Side-chain swaps in a minibinder for alanine acetyltransferase

The starting design is a 66-residue minibinder that lays two helices and an N-terminal loop against alanine acetyltransferase from Alteromonadales.

Target sequence: MKSIPELKTENMIISVLNPIDFELLVKYENENRIYLSQWEPTRSPTYFSLEYTHKRVESNFKKFKSGSSISLVGFDKEQSKIICLCTFSNIVHGPFQACSLGYSISEKEQGKGLMFEMLQTSIQYVFDEYQLHRIMANFIPSNIRSKKLLNRLGFQKEGFAKSYLKIAGSWQDHVLTSKLNPS

Starting binder: SRFFIYNPRVAVRRILAASDETAEYKLRWLRSEGAAEEHLRDLRDAHRAGASSAELLRALRAVING

Predicted structure:
């Protein structure tokens, strides 16, 4: 099992959410539910329950232990709340050496460079620790914040997927991007 | 593997603020990780009694260390 990371940045502590702390994710998701819903699949009320969130955090922790995925949270310095989060999923080795990236930030914490700070550190960690060649990230074309963020992080467009995901009740096109490991 | 990094002081702070239901989910997870029922009972009792952070920390460390 890989060691649980503790990555310290200027404004955050970045780590894997331990199931003992699952209620921080409950709070993050409930407080940001309306704001984030425009960019996410429609969720049933059960998705936001204590029980389902606890199961998701347990599942994510097991995937971290097995090396198939890593779900990182950015805590404030006091580790009292989640500022933002990102998940590197479908980590596959061998000739693939790649994974997929998803992320979100608290509505109240936008516009402060915190998502960039989170992803810059986390992407480098994942490239190095998992020895991956490529990370893929996709965004809805109207999500200008994600477009600018991924470009600043060095992601480059690879394609366009029509009706890629059902987001907020409607099938949405996505721009497909990737970042190659510079080393 | 490398070192397991765990912050019991932060966990205690969250347990102190936790509802009974939220605390039971934490105990369930600790049980699934092999925590002894004796230590889980002591931790539950301390939480429900509103024990000090020092007492909760001692109870949590007993769970973690076996």

The binder's first helix meets target Asp21, Leu24, Glu78 and Gln79. Its second runs across target residues 18 to 23 and the helical surface from Leu50 to Lys65, while the loop reaches target Ile4. All structures and binding outcomes here are computational estimates, with no measurement behind them. Each round alters the template, meaning the best binder so far, and is compared with it.

What does p.Phe4Glu do in the binder's loop? Predicted binding is essentially unchanged, and the template stays. Like phenylalanine, glutamate rests against target Ile4, and its backbone adds a hydrogen bond to target Asn18. An aromatic ring seems dispensable here.

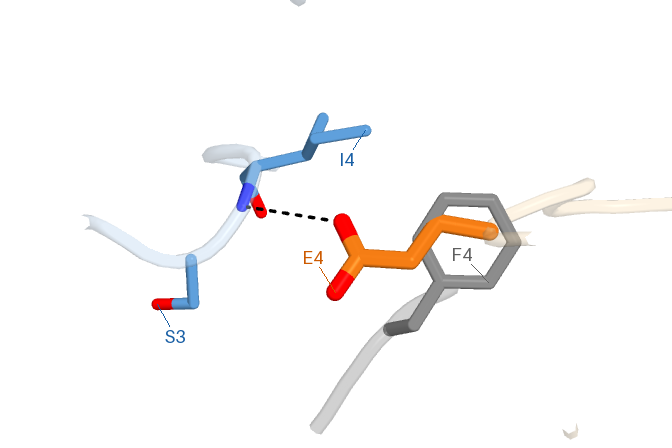
Binder p.Phe4Glu near target Ser3 and Ile4, with the old binder overlaid on the new pose, the old side chain gray, the new orange and target residues blue. These views use one predicted model apiece and draw its polar contacts as dashes; the text goes by what most predictions agree on, which may be fewer bonds.

How does p.Glu21Asp fare in the second helix? Predicted binding is greatly reduced, so Glu21 remains. Glutamate lies against target Leu50, whereas the variant cannot be placed reliably. Both residues are acidic, which suggests that glutamate's extra methylene matters, for reach or for its greater ease in forming a helix.

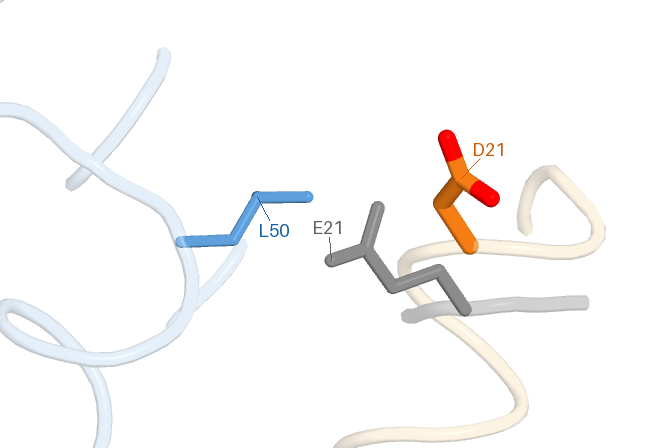
Binder p.Glu21Asp beside target Leu50.

What follows from p.Arg14Glu/p.Tyr25Asp, which puts an acid in each contacting helix? Predicted binding is sharply reduced, and the pair is dropped. Binder Arg14 has a salt bridge to target Asp21 and a hydrogen bond to the Gln79 backbone, while binder Tyr25 covers target Phe22, Glu51 and His54. The variant has no dependable pose. Charge repulsion and loss of the ring are both plausible causes.

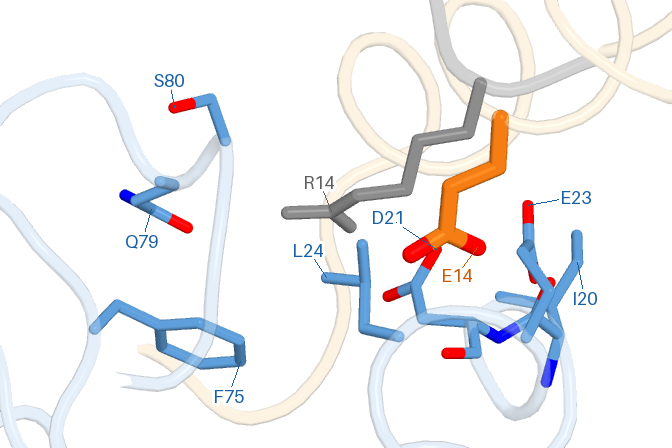
Binder p.Arg14Glu, overlaid on the earlier pose, near target Asp21, Glu23, Leu24 and Gln79.

And p.Tyr6Leu/p.Thr22Phe, in the loop and second helix? This round greatly reduces predicted binding and is not kept. In the template, Tyr6 has no steady partner, while Thr22 sits against target Phe22 and Glu23. A phenyl ring may crowd that spot, but the variant's placement is uncertain and neither swap is tested alone.

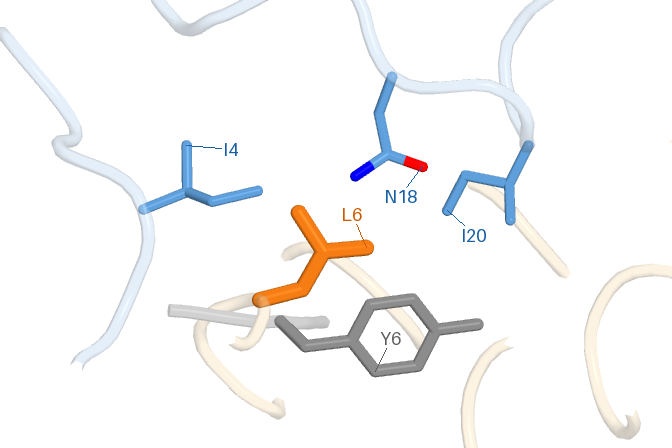
Binder p.Tyr6Leu with target Ile4, Asn18 and Ile20.

What happens with p.Thr22Val on its own? Predicted binding is improved, and this becomes the template. Valine keeps the contacts with target Phe22 and Glu23 and adds Leu50. Binder Tyr25 now reaches that leucine too, and the backbone of binder Phe3 bonds to target Asn18. Trading a hydroxyl for a methyl preserves size and branching, and probably suits the nonpolar neighbours better.

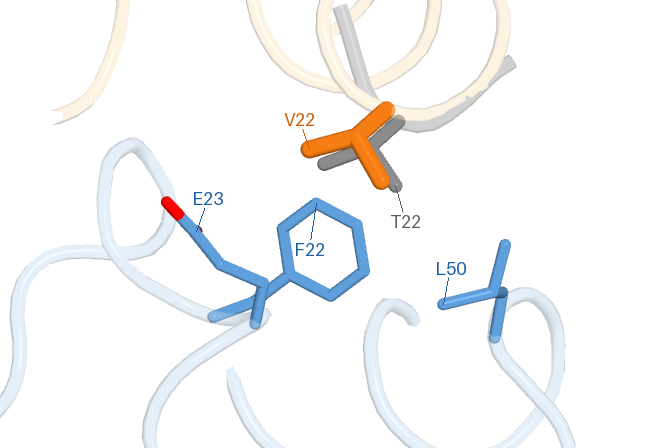
Binder p.Thr22Val among target Phe22, Glu23 and Leu50.

How does the first helix respond to p.Arg14Leu? Predicted binding is strongly reduced, so Arg14 stays. Leucine still touches target Asp21 and Leu24, but loses the salt bridge and the bond to target Gln79. The contacts just gained by binder Phe3 and Tyr25 also vanish, although binder Tyr6 and Lys26 pick up target Ser15 and Phe22, respectively. In this template, the gains apparently cannot offset the losses.

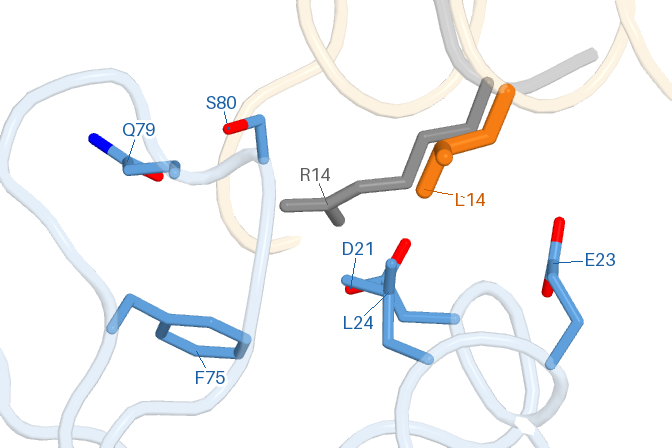
Binder p.Arg14Leu near target Asp21, Leu24 and Gln79.

What comes of p.Val22Asp/p.Leu30Val, both in the second helix? Predicted binding is much reduced, and neither is retained. Binder Val22 occupies the patch around target Phe22 and Leu50, and binder Leu30 leans on target Ile20. No reliable pose emerges for the variant. Aspartate would bring a like charge beside target Glu23, and valine might fall short of Ile20.

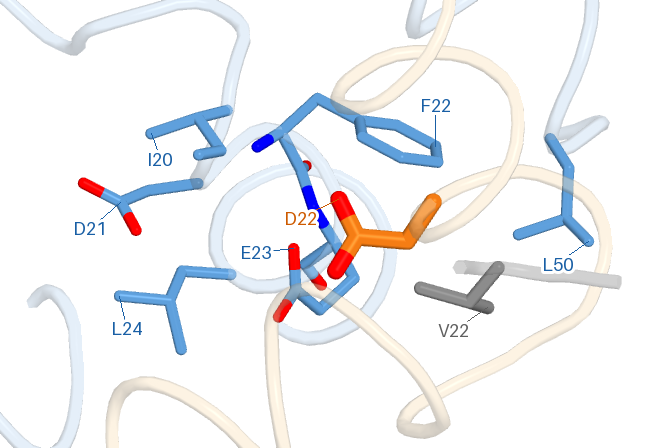
Binder p.Val22Asp, superimposed on the earlier pose, with target Phe22, Glu23 and Leu50.

What if p.Arg14Ala/p.Glu33Asp shortens a side chain in each helix? Predicted binding is heavily reduced, and the template stands. The original residues form salt bridges with target Asp21 and Lys65, respectively, and the variant has no convincing placement. Alanine cannot make the first bridge and offers little packing, while aspartate may not reach the second. Either could contribute.

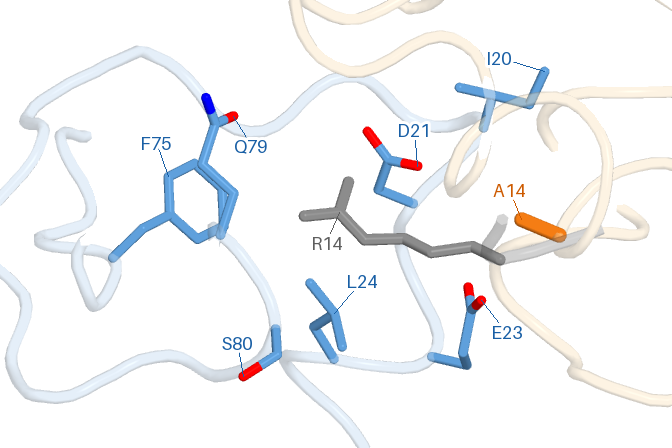
Binder p.Arg14Ala, laid onto the earlier pose, near target Asp21, Leu24 and Gln79.

Where does p.Val22Trp/p.Tyr25Thr lead, with one second-helix residue larger and another smaller? It leads to greatly reduced predicted binding and is set aside. Binder Val22 and Tyr25 share target Phe22 and Leu50, with the tyrosine extending to Glu51 and His54. The new pose is unresolved, but tryptophan may be too bulky, and threonine is unlikely to cover the surface that the ring does.

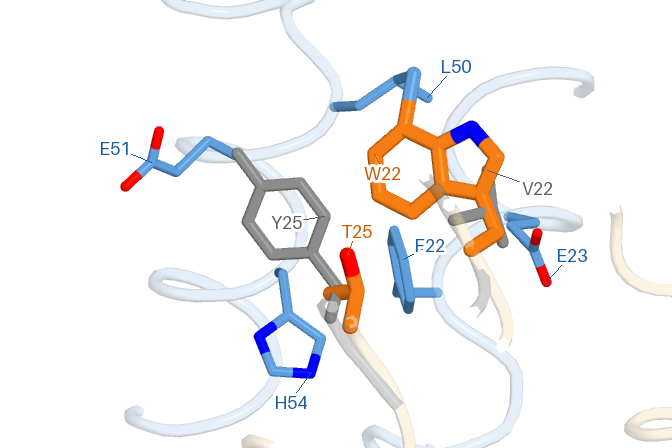
Binder p.Val22Trp/p.Tyr25Thr facing target Phe22, Glu23, Leu50, Glu51 and His54.

Back in the loop, what is the effect of p.Phe3Met/p.Phe4Asp? Predicted binding is sharply reduced, so both phenylalanines stay. Position 3 loses its backbone bond to target Asn18. In this template Phe4 touches target Met1, Ile4, Phe61 and Lys65 and also bonds to Asn18, whereas Asp4 keeps only Ile4. The loop appears to lose its hold, though neither swap can be singled out.

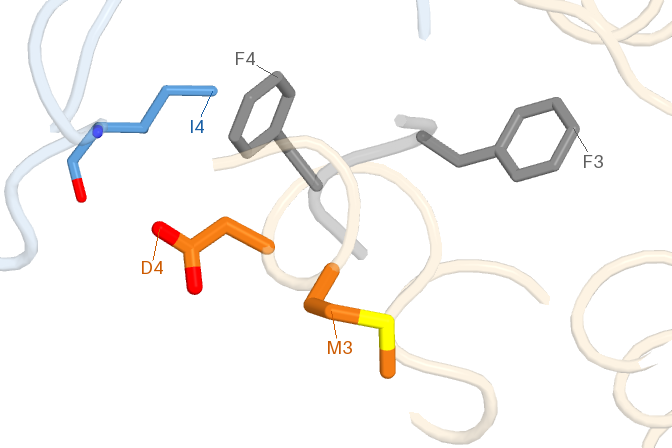
Binder p.Phe3Met/p.Phe4Asp near target Ile4, with the old binder overlaid on the new pose.

How does p.Tyr6Asn/p.Val10His/p.Arg14Met/p.Leu60Trp compare, spanning the loop and the first and fourth helices? Predicted binding is about unchanged, and the template is retained. Asn6 gives up tyrosine's contacts with target Ile4 and Glu6. Met14 lies against target Glu23 and Leu24 without arginine's polar bonds. His10 and Trp60 settle against target Gln79 and Ile20, respectively, which their predecessors only graze. Added packing may balance the losses.

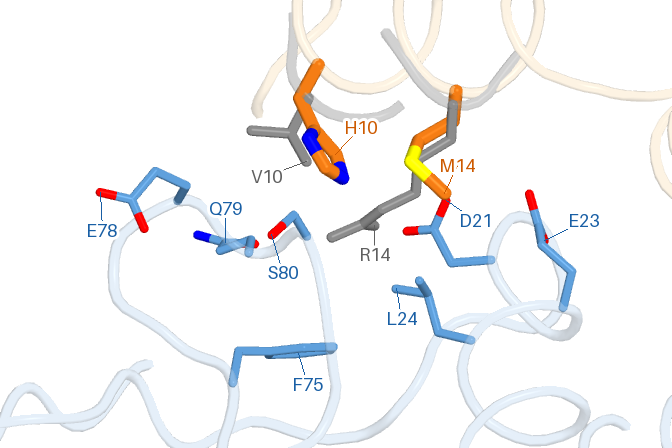
Binder p.Val10His/p.Arg14Met with target Glu23, Leu24, Glu78 and Gln79.

What does p.Lys26Arg, which keeps a positive charge in the second helix, produce? Predicted binding is reduced, and lysine remains. Both residues touch target Ile20, hydrogen bond to its backbone and form a salt bridge with target Glu23. Binder Arg28 even gains a bond to target His54, so the contacts do not explain the decline.

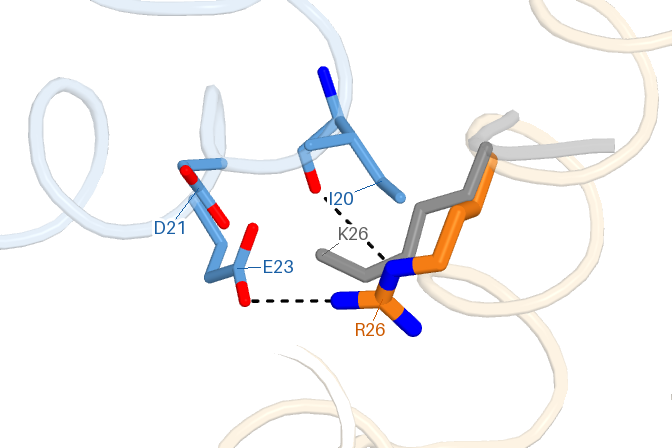
Binder p.Lys26Arg beside target Ile20, Asp21 and Glu23.

What about p.Arg14His/p.Leu16Lys in the first helix? Predicted binding is improved, and both swaps enter the template. His14 gives up the salt bridge to target Asp21, but keeps the Leu24 contact and Gln79 backbone bond and adds Ser80. Binder Ala11 gains target Ile20, while binder Phe3 loses its bond to target Asn18. Position 16 has no steady contact before or after. Histidine may fit more snugly, though an indirect effect of lysine cannot be excluded.

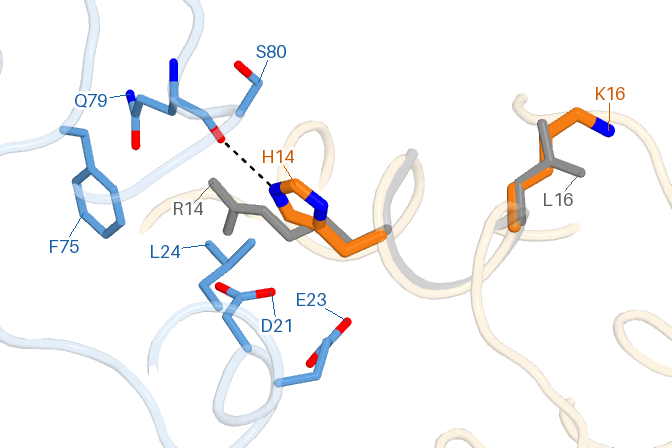
Binder p.Arg14His/p.Leu16Lys with target Asp21, Leu24, Gln79 and Ser80.

How do the loop and first helix take p.Phe3Ile/p.Phe4Glu/p.Tyr6Pro/p.His14Leu? The set improves predicted binding and is carried forward. Glu4 loses phenylalanine's contacts with target Met1, Phe61 and Lys65, but keeps Ile4 and Asn18 and adds a hydrogen bond to the Ile4 backbone. Pro6 rests on target Ile4, whereas tyrosine bonds to Glu6. Position 3 still has no steady partner, and binder Ile5 gains target Ile20.

Leu14 touches target Asp21 and Leu24 without histidine's bond to Gln79, and binder Tyr25 and Arg28 lose polar links to target Glu51. Since leucine fares poorly as a lone replacement for Arg14, its effect probably depends on its surroundings, perhaps including the reseated loop.

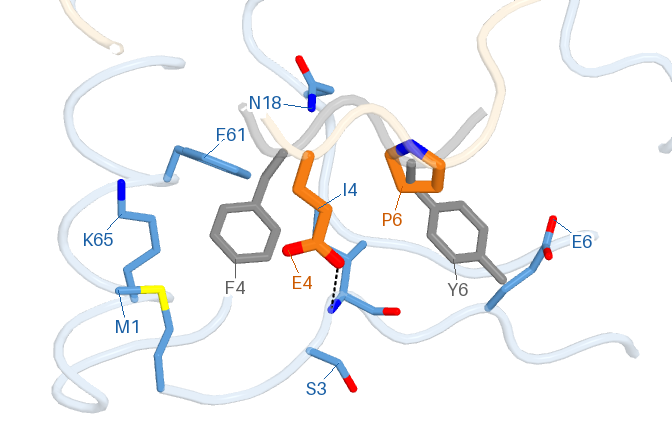
Binder p.Phe4Glu/p.Tyr6Pro near target Met1, Ile4, Glu6, Asn18, Phe61 and Lys65.

What results from p.Leu30Ala in the second helix? Predicted binding is greatly reduced, so Leu30 is kept. Leucine presses against target Ile20, and with alanine the binder has no trustworthy pose. This single swap suggests that a long nonpolar side chain is needed here, consistent with the round containing Val30.

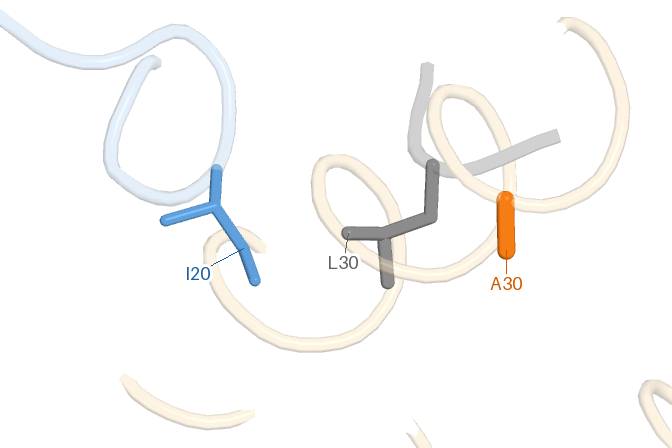
Binder p.Leu30Ala, overlaid on the earlier pose, beside target Ile20.

How does p.Trp29Leu/p.Ser32His turn out in the same helix? Predicted binding is strongly reduced, and the template stays. Binder Trp29 spans target Asn18, Pro19, Ile20, Glu58 and Phe61, while binder Ser32 only brushes Glu58. The variant cannot be positioned with confidence. Losing the broad indole is a likely cause, although histidine could also crowd the interface.

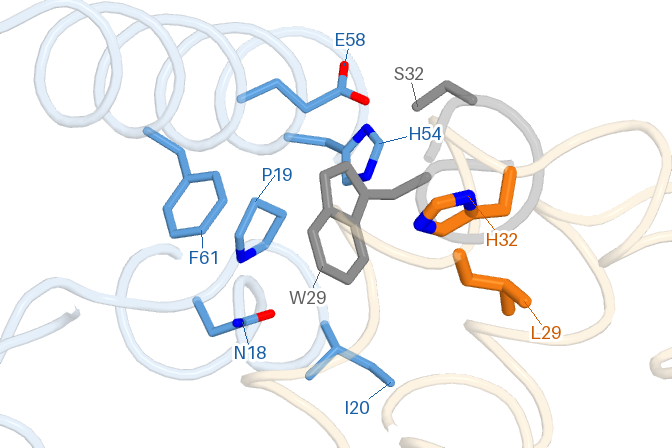
Binder p.Trp29Leu/p.Ser32His, laid onto the earlier pose, with target Asn18, Pro19, Ile20, Glu58 and Phe61.

The best design overall carries p.Phe3Ile/p.Phe4Glu/p.Tyr6Pro/p.Arg14Leu/p.Leu16Lys/p.Thr22Val. Its predicted binding is greatly improved over the start, and its interface is modelled with confidence.

Final binder: SRIEIPNPRVAVRLIKAASDEVAEYKLRWLRSEGAAEEHLRDLRDAHRAGASSAELLRALRAVING

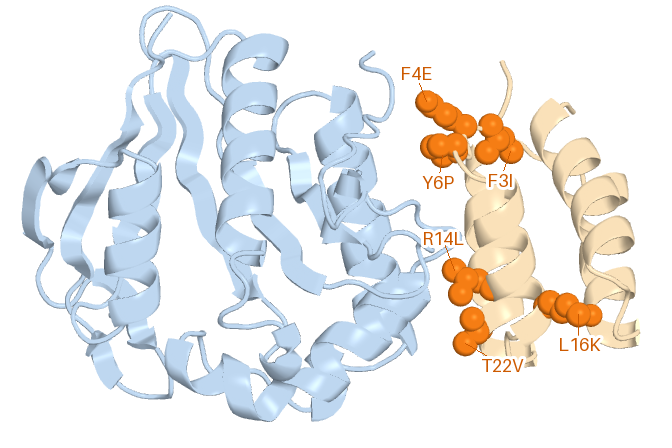
The final complex, with the target pale blue, the binder pale orange and side chains that differ from the start as orange spheres.

Against this target, the predictions favor a second helix with closely fitted side chains. That means a small nonpolar Val22 against target Phe22 and Leu50, a full-length Glu21 beside that same leucine, and Leu30 on target Ile20. Lysine is preferred to arginine at binder position 26, next to target Glu23. The broad rings of binder Tyr25 and Trp29 and the bridge from binder Glu33 to target Lys65 also appear worth keeping, though that evidence comes from paired swaps.

Elsewhere, the predictions favor combinations. Binder position 14 packs against target Leu24 as arginine, methionine, histidine or leucine, but the choice seems to depend on the rest of the design. The loop does best with Glu4 and Pro6 against target Ile4, as part of a larger set. The predictions argue against shortening the second helix's contact residues and, less directly, against acidic or bulky residues at binder position 22, glutamate or alanine at 14, and Met3 paired with Asp4.